The starting design was a 117-residue nanobody modelled against a CdvA-like coiled-coil domain-containing protein from Candidatus Bathyarchaeota.

Target sequence: MRDGTDEIIKTKLYGEIETLEQQYRALKGYLAGKDDNSLEIVGAAKGFRDTLNKISTRVLTLYTLEGQKTKITWDSLLTNIDNALETLKSSRSKPKPAIQLALNISEPKIEEVMSYLLTLKKSLQ

Starting nanobody: EVQLVESGGGLVQPGGSLTLSCAASGFTFSDYIMAWYRQAPGKKRELVAYILTDGITNYMKSVKGRFTISRDNAKNSVYLQMNSLRAEDTAVYYCAAVSNRYDEMYWGQGTLVTVSS

Folding the sequences together gives this model.
């Protein structure tokens, strides 16, 4: 049916999952520290959000367009992060509490997504 | 409120060309993967081509090299340029939209392409 292009998408997906794992670890590290890491926290949150959006699009392409339903949903996690980032653009809110809140309310979904992506990454090798 | 409206179908001779268009409204077009499907009489609907939000495209094997999918986010439109048409390309062509933010695909009503002498 389709060839070559699926392999390109799978290669991008593998690398994007690895990037997401690194971004999440970095973000948690910045949030756990006592220093004011405002620039690093906003940058890491934006990076995590953007990589997650790319990953979700790859998964839709490989599975949903071919008629295969996935069990994973992305909207609530992306929305929670986007809302926090948008609030920071237009307010005096401090980045650390805003981003930490978004991650706290999203924790079950983050665990579900990261577990799914770990399994998916192994299947792409 | 979501609408996908295909146009450009018609009767064409083998070896001819057509351009299909799909005008979208009711959603943020640039956030959606756009695809063309087709369904010949008595056959299952099949994926013909898609274009991602970042511009990556893919085609079914039998149309690769003959068909080109493109999008214009400013016009909320997706196109399918079909060249070197064959009788086997005769089908109703459907525009579809899918996003990582929704659990469903949106579909147009279809446009008929007939390739016949």

The nanobody lay across a largely helical surface, with its Ile33, Leu47, Tyr50 and Val98 gathered around target Leu65. Its CDR2 loop reached target Thr5, Lys12 and Arg58, while CDR3 met Asn53, Ser56 and an acidic patch formed by Asp75 and Asp82. Numbering is sequential along each chain and follows no antibody scheme. All structures and effects on binding were computed from a model of the interface, and none was measured.

## Design 1: N58D

Binder Asn58, in CDR2, lay against target Thr5 and hydrogen-bonded to it. With N58D, predicted affinity decreased, and the starting design remained the current lead. No reliable pose emerged; the new negative charge may have been repelled by target Asp3 and Asp6.

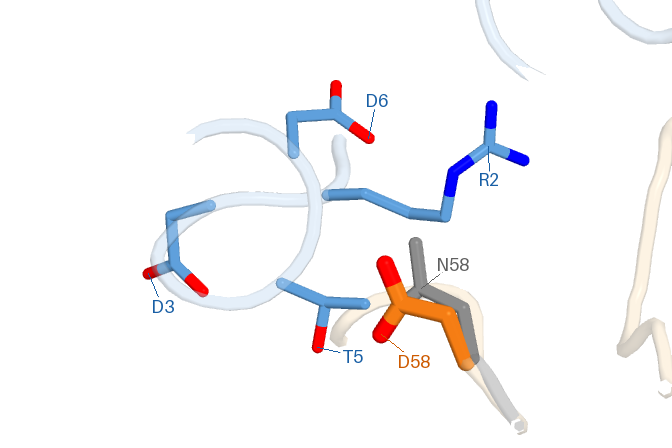
N58D laid onto the earlier pose near target Asp3, Thr5 and Asp6, with the old side chain gray, the new one orange and target residues blue. Throughout, dashed lines are the polar contacts of just the one model drawn; the discussion ignores those that don't recur across predictions.

## Design 2: R101H

Arg101 in CDR3 formed salt bridges with target Asp75 and Asp82, hydrogen-bonded to Thr79 and touched Leu78, though it lay near the like-charged Arg49. Computed binding went down with R101H, which was dropped. The design could not be placed with confidence. Histidine, shorter and mostly neutral, probably could not sustain the salt bridges.

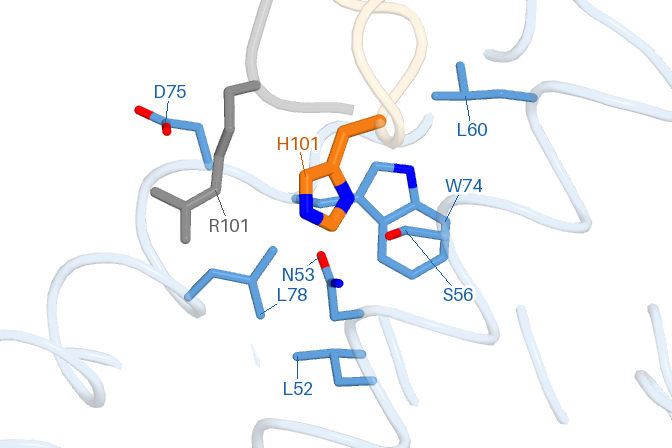
R101H overlaid on the earlier pose, near target Trp74, Asp75 and Leu78.

## Design 3: D54P

D54P replaced a CDR2 aspartate that formed a salt bridge with target Arg58. The predicted effect was negative, and Asp54 stayed. The pose was uncertain, but proline lacks the complementary charge and may also have distorted the loop.

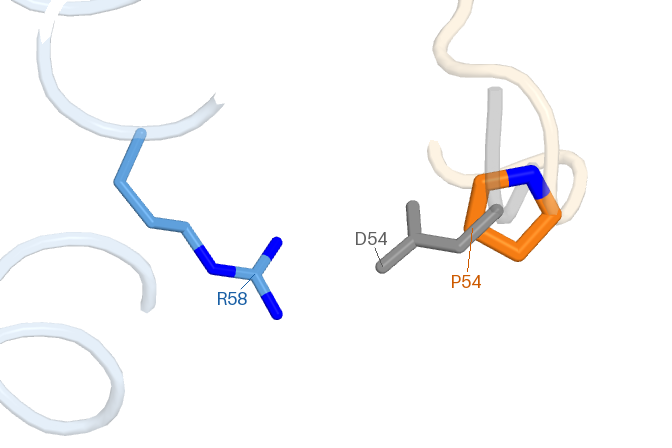
D54P superimposed on the earlier pose beside target Arg58.

## Design 4: V98I

V98I enlarged a CDR3 side chain that rested on target Leu65. Predicted affinity increased, and this design became the current lead. Ile98 reached both Leu60 and Leu65, suggesting that it filled this hydrophobic patch more fully. Elsewhere, binder Asp31 gained a salt bridge to target Arg49 and contacts with Asn53, while binder Tyr37 and Leu47 lost their hold on Leu65 and Asn100 lost its hydrogen bond to Ser56.

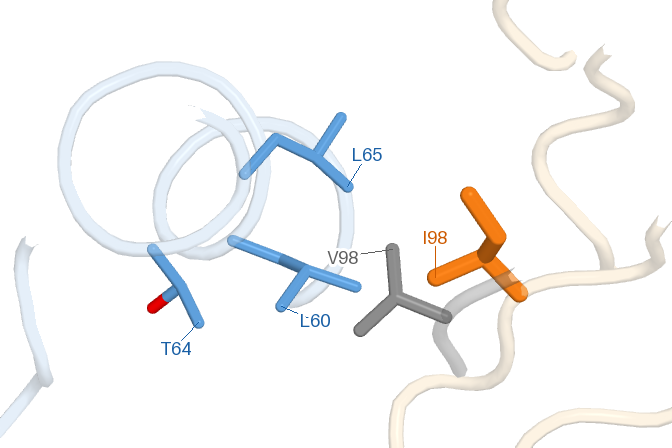
V98I with target Leu60, Thr64 and Leu65.

## Design 5: N58D

In the current lead, binder Asn58 hydrogen-bonded to the backbone of target Met1 and touched Met1 and Thr5. On this background, N58D sent computed binding sharply down and was discarded. Again there was no dependable pose, and repulsion from target Asp3 was a plausible cause.

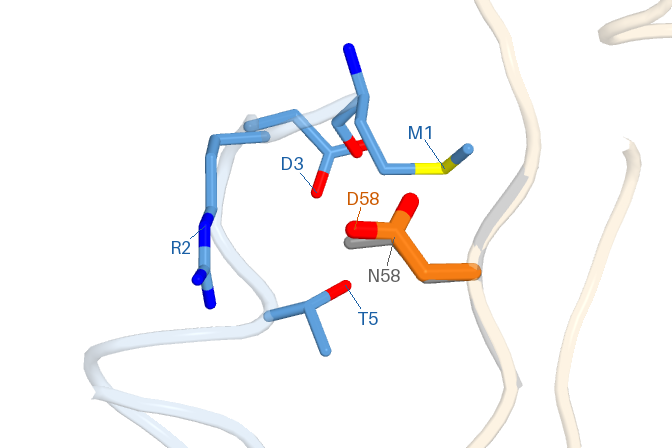
N58D laid onto the earlier pose near target Met1, Arg2, Asp3 and Thr5.

## Design 6: N58S

N58S put a small hydroxyl side chain in place of the same asparagine, beside target Met1 and Thr5. The predicted effect was positive, and the mutation joined V98I in the current lead. Ser58 hydrogen-bonded to target Arg2 and Asp3 while still touching Thr5; being small and neutral probably let it fit closely against this segment. Binder Leu47 also engaged Arg2, and Tyr37 regained its bond to the Leu65 backbone, although Asp31 lost its recent contacts.

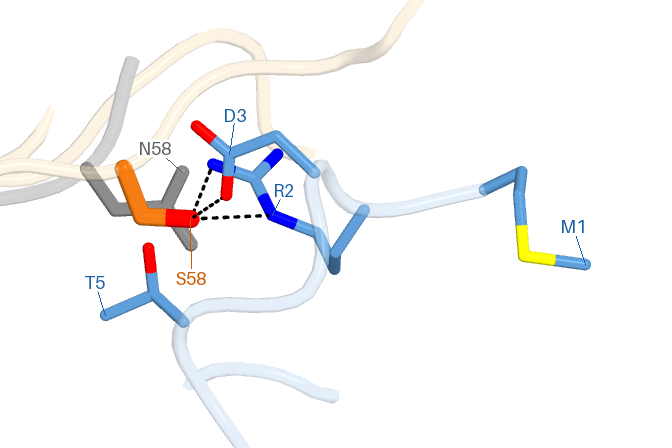
N58S beside target Met1, Arg2, Asp3 and Thr5.

## Design 7: L52D

Leu52 in CDR2 packed against target Thr61. Computed binding went up with L52D, which was carried forward in the current lead. Asp52 only grazed target Arg58 and Thr61, so direct contacts did not explain the gain. Longer-range attraction to Arg58 may have contributed.

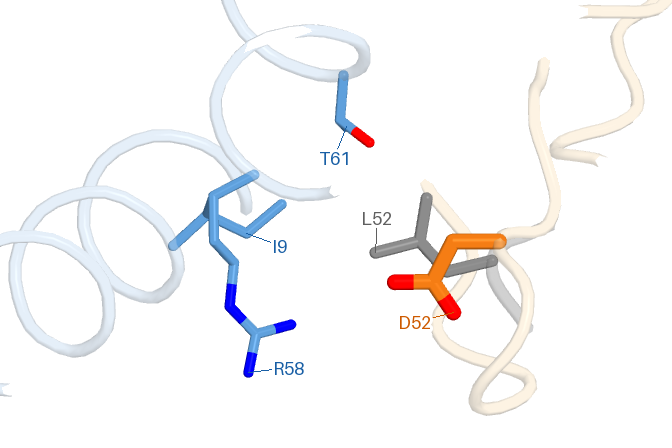
L52D with target Ile9, Arg58 and Thr61.

## Design 8: I56D

Ile56 in CDR2 now made only glancing contact with target Thr5 and Arg58. With I56D, predicted affinity decreased greatly, so isoleucine was retained. No trustworthy pose was available to show why. Another carboxylate near binder Asp52 and Asp54 may have crowded too much charge into the loop.

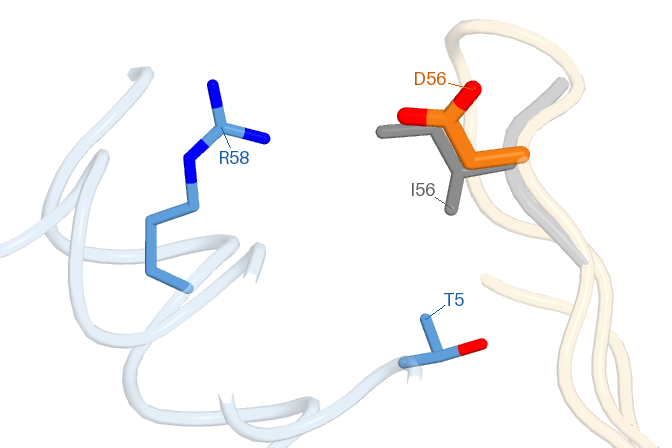
I56D overlaid on the earlier pose near target Thr5 and Arg58.

## Design 9: I98M

I98M exchanged the branched CDR3 residue, now against target Leu60 and Thr64, for a longer, flexible one. Computed binding went down, leaving the current lead unchanged. Met98 kept those contacts and added Leu65, so lost contacts were not the explanation. The stiffer isoleucine may have cost less to hold in place.

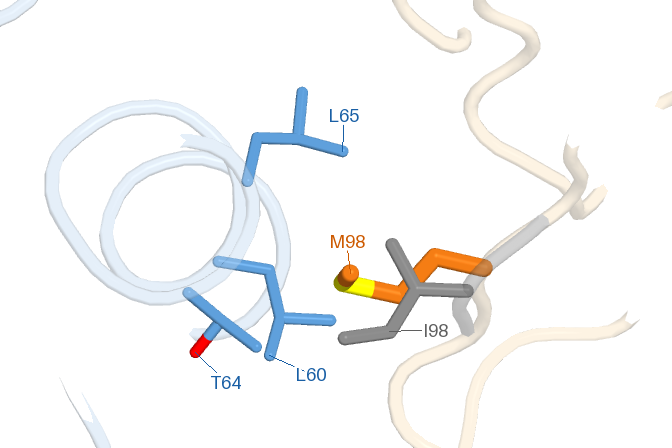
I98M against target Leu60, Thr64 and Leu65.

## Design 10: D52W

D52W placed a large aromatic ring where binder Asp52 had brushed target Arg58 and Thr61. The predicted effect was strongly negative, and Asp52 was kept. The design had no convincing pose. Tryptophan removed the charge and was probably too bulky for a site that had accommodated leucine and favored aspartate.

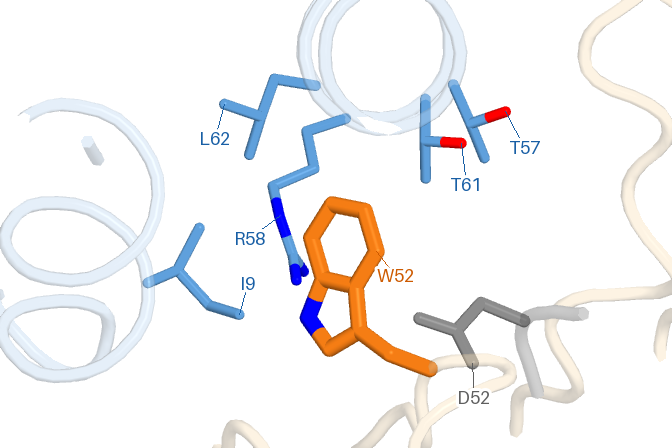
D52W near target Ile9, Thr57, Arg58 and Thr61.

## Design 11: I33L

Ile33 in CDR1 sat against target Thr57 and Leu60, and I33L changed only its branching. Predicted affinity decreased steeply, and the mutation was set aside. The binding mode was left unresolved, but the result suggested that shape mattered here as well as hydrophobicity.

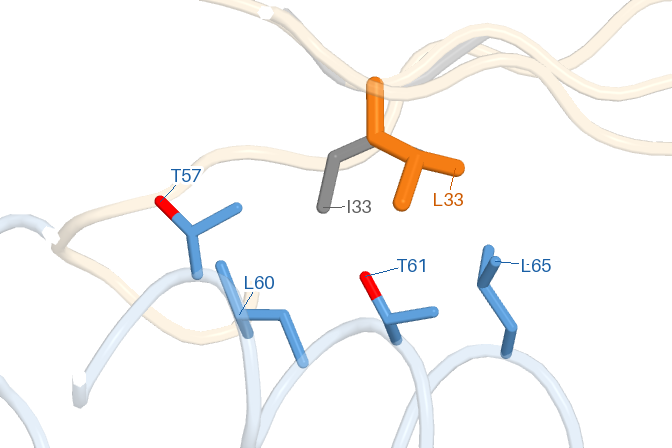
I33L superimposed on the earlier pose near target Thr57, Leu60, Thr61 and Leu65.

## Design 12: D103N

D103N neutralized a CDR3 aspartate that only skimmed target Thr73. Computed binding went far down, and the current lead stood. Asn103 lightly touched target Leu60 and Thr64, binder Ile98 shifted from Thr64 to Leu65, and binder Lys61 lost its packing against Met1 and Arg2. These changes did not clearly explain so large a loss; the charge may have helped to position CDR3.

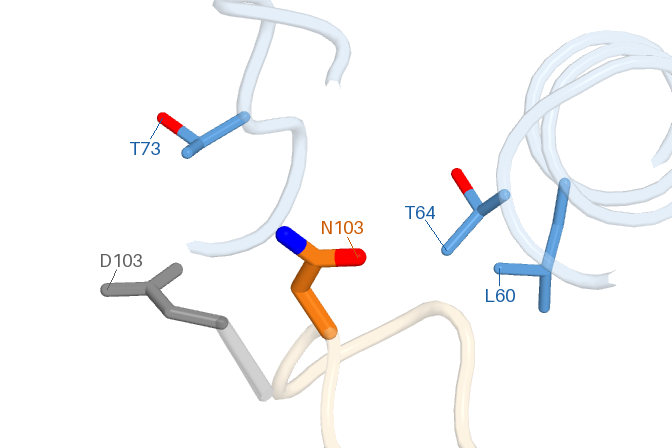
D103N with target Leu60, Thr64 and Thr73.

## Design 13: R101D

R101D reversed the charge of the CDR3 arginine that paired with target Asp75 and Asp82. A large decrease in predicted affinity followed, and Arg101 stayed. No pose could be assigned with confidence. As with histidine, the salt bridges were presumably lost, and aspartate would also be expected to repel the acidic patch.

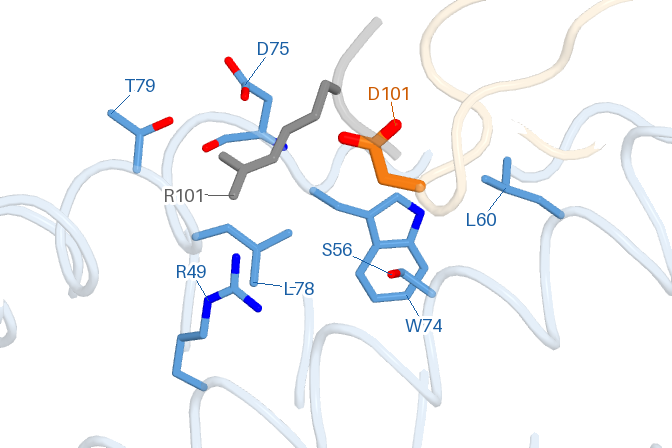
R101D laid onto the earlier pose near target Arg49, Asp75, Leu78 and Thr79.

## Design 14: N100E

Asn100 in CDR3 hydrogen-bonded to target Asn53 and Ser56 and nestled against Trp74 and Leu78. For N100E, the predicted effect was strongly negative, and it was not adopted. The placement was unreliable, but a longer, charged side chain probably suited this partly hydrophobic niche poorly.

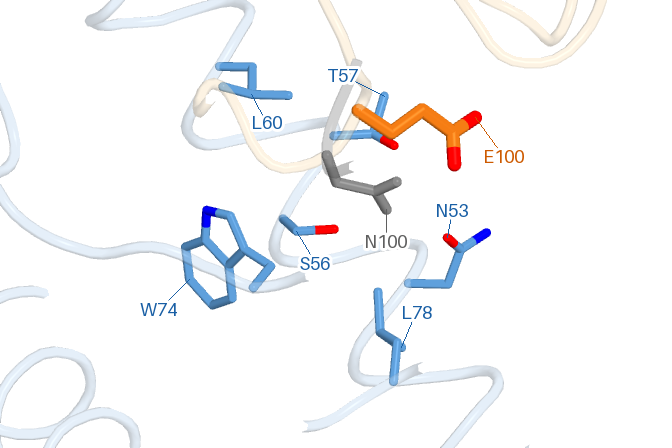
N100E overlaid on the earlier pose among target Asn53, Ser56, Trp74 and Leu78.

## Design 15: S58H

S58H introduced a ring where binder Ser58 hydrogen-bonded to target Arg2 and Asp3. Computed binding went down sharply, so serine remained. No credible pose was found. Histidine was probably too large to reproduce serine's close approach.

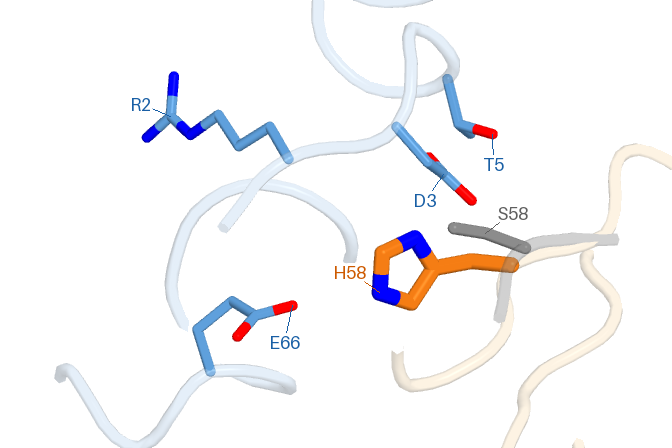
S58H near target Arg2, Asp3, Thr5 and Glu66.

## Design 16: N100K

N100K put a long, positive side chain where binder Asn100 met target Asn53, Ser56, Trp74 and Leu78. Predicted affinity decreased greatly, and the current lead was retained. Lys100 kept only a hydrogen bond to Asn53, and among other shifts, neighboring Arg101 lost its bond to target Thr79. Together with N100E, this suggested a niche suited to a compact, neutral residue.

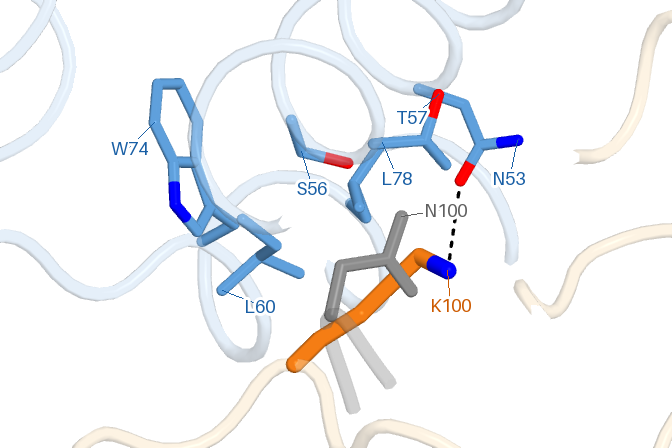
N100K among target Asn53, Ser56, Trp74 and Leu78.

## The resulting interface

The best design overall combined L52D, N58S and V98I. Its predicted binding was far better than that of the start, and its interface was modelled with moderate confidence.

Final nanobody: EVQLVESGGGLVQPGGSLTLSCAASGFTFSDYIMAWYRQAPGKKRELVAYIDTDGITSYMKSVKGRFTISRDNAKNSVYLQMNSLRAEDTAVYYCAAISNRYDEMYWGQGTLVTVSS

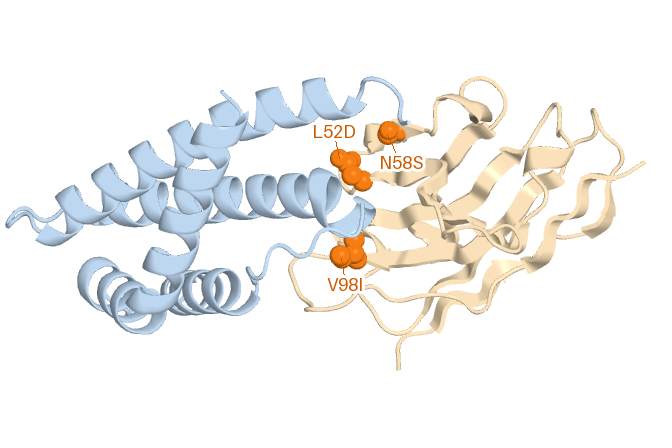
The final complex, with the target pale blue, the binder pale orange and the side chains changed by L52D, N58S and V98I as orange spheres.

The predictions favored closely fitted hydrophobic residues around target Leu60 and Leu65: isoleucine at binder positions 33 and 98, alongside Leu47 and Tyr50, which were not varied. In CDR3, they favored a compact, neutral Asn100 against target Asn53 and Ser56, and a long, positive Arg101 reaching Asp75 and Asp82. Near target Arg58, they preferred aspartate at binder positions 52 and 54. At the target's N-terminus, they preferred the small, polar binder Ser58, with Tyr59, Lys61 and Lys64 supplying further modelled contacts.

The same predictions argued against bulky rings at binder positions 52 and 58, negative charge at 56, 58 or 101, long charged residues at 100 and proline at 54. They also cautioned against assuming that conservative swaps or lightly contacting positions are safe, since I33L, I56D and D103N each carried a large computed penalty.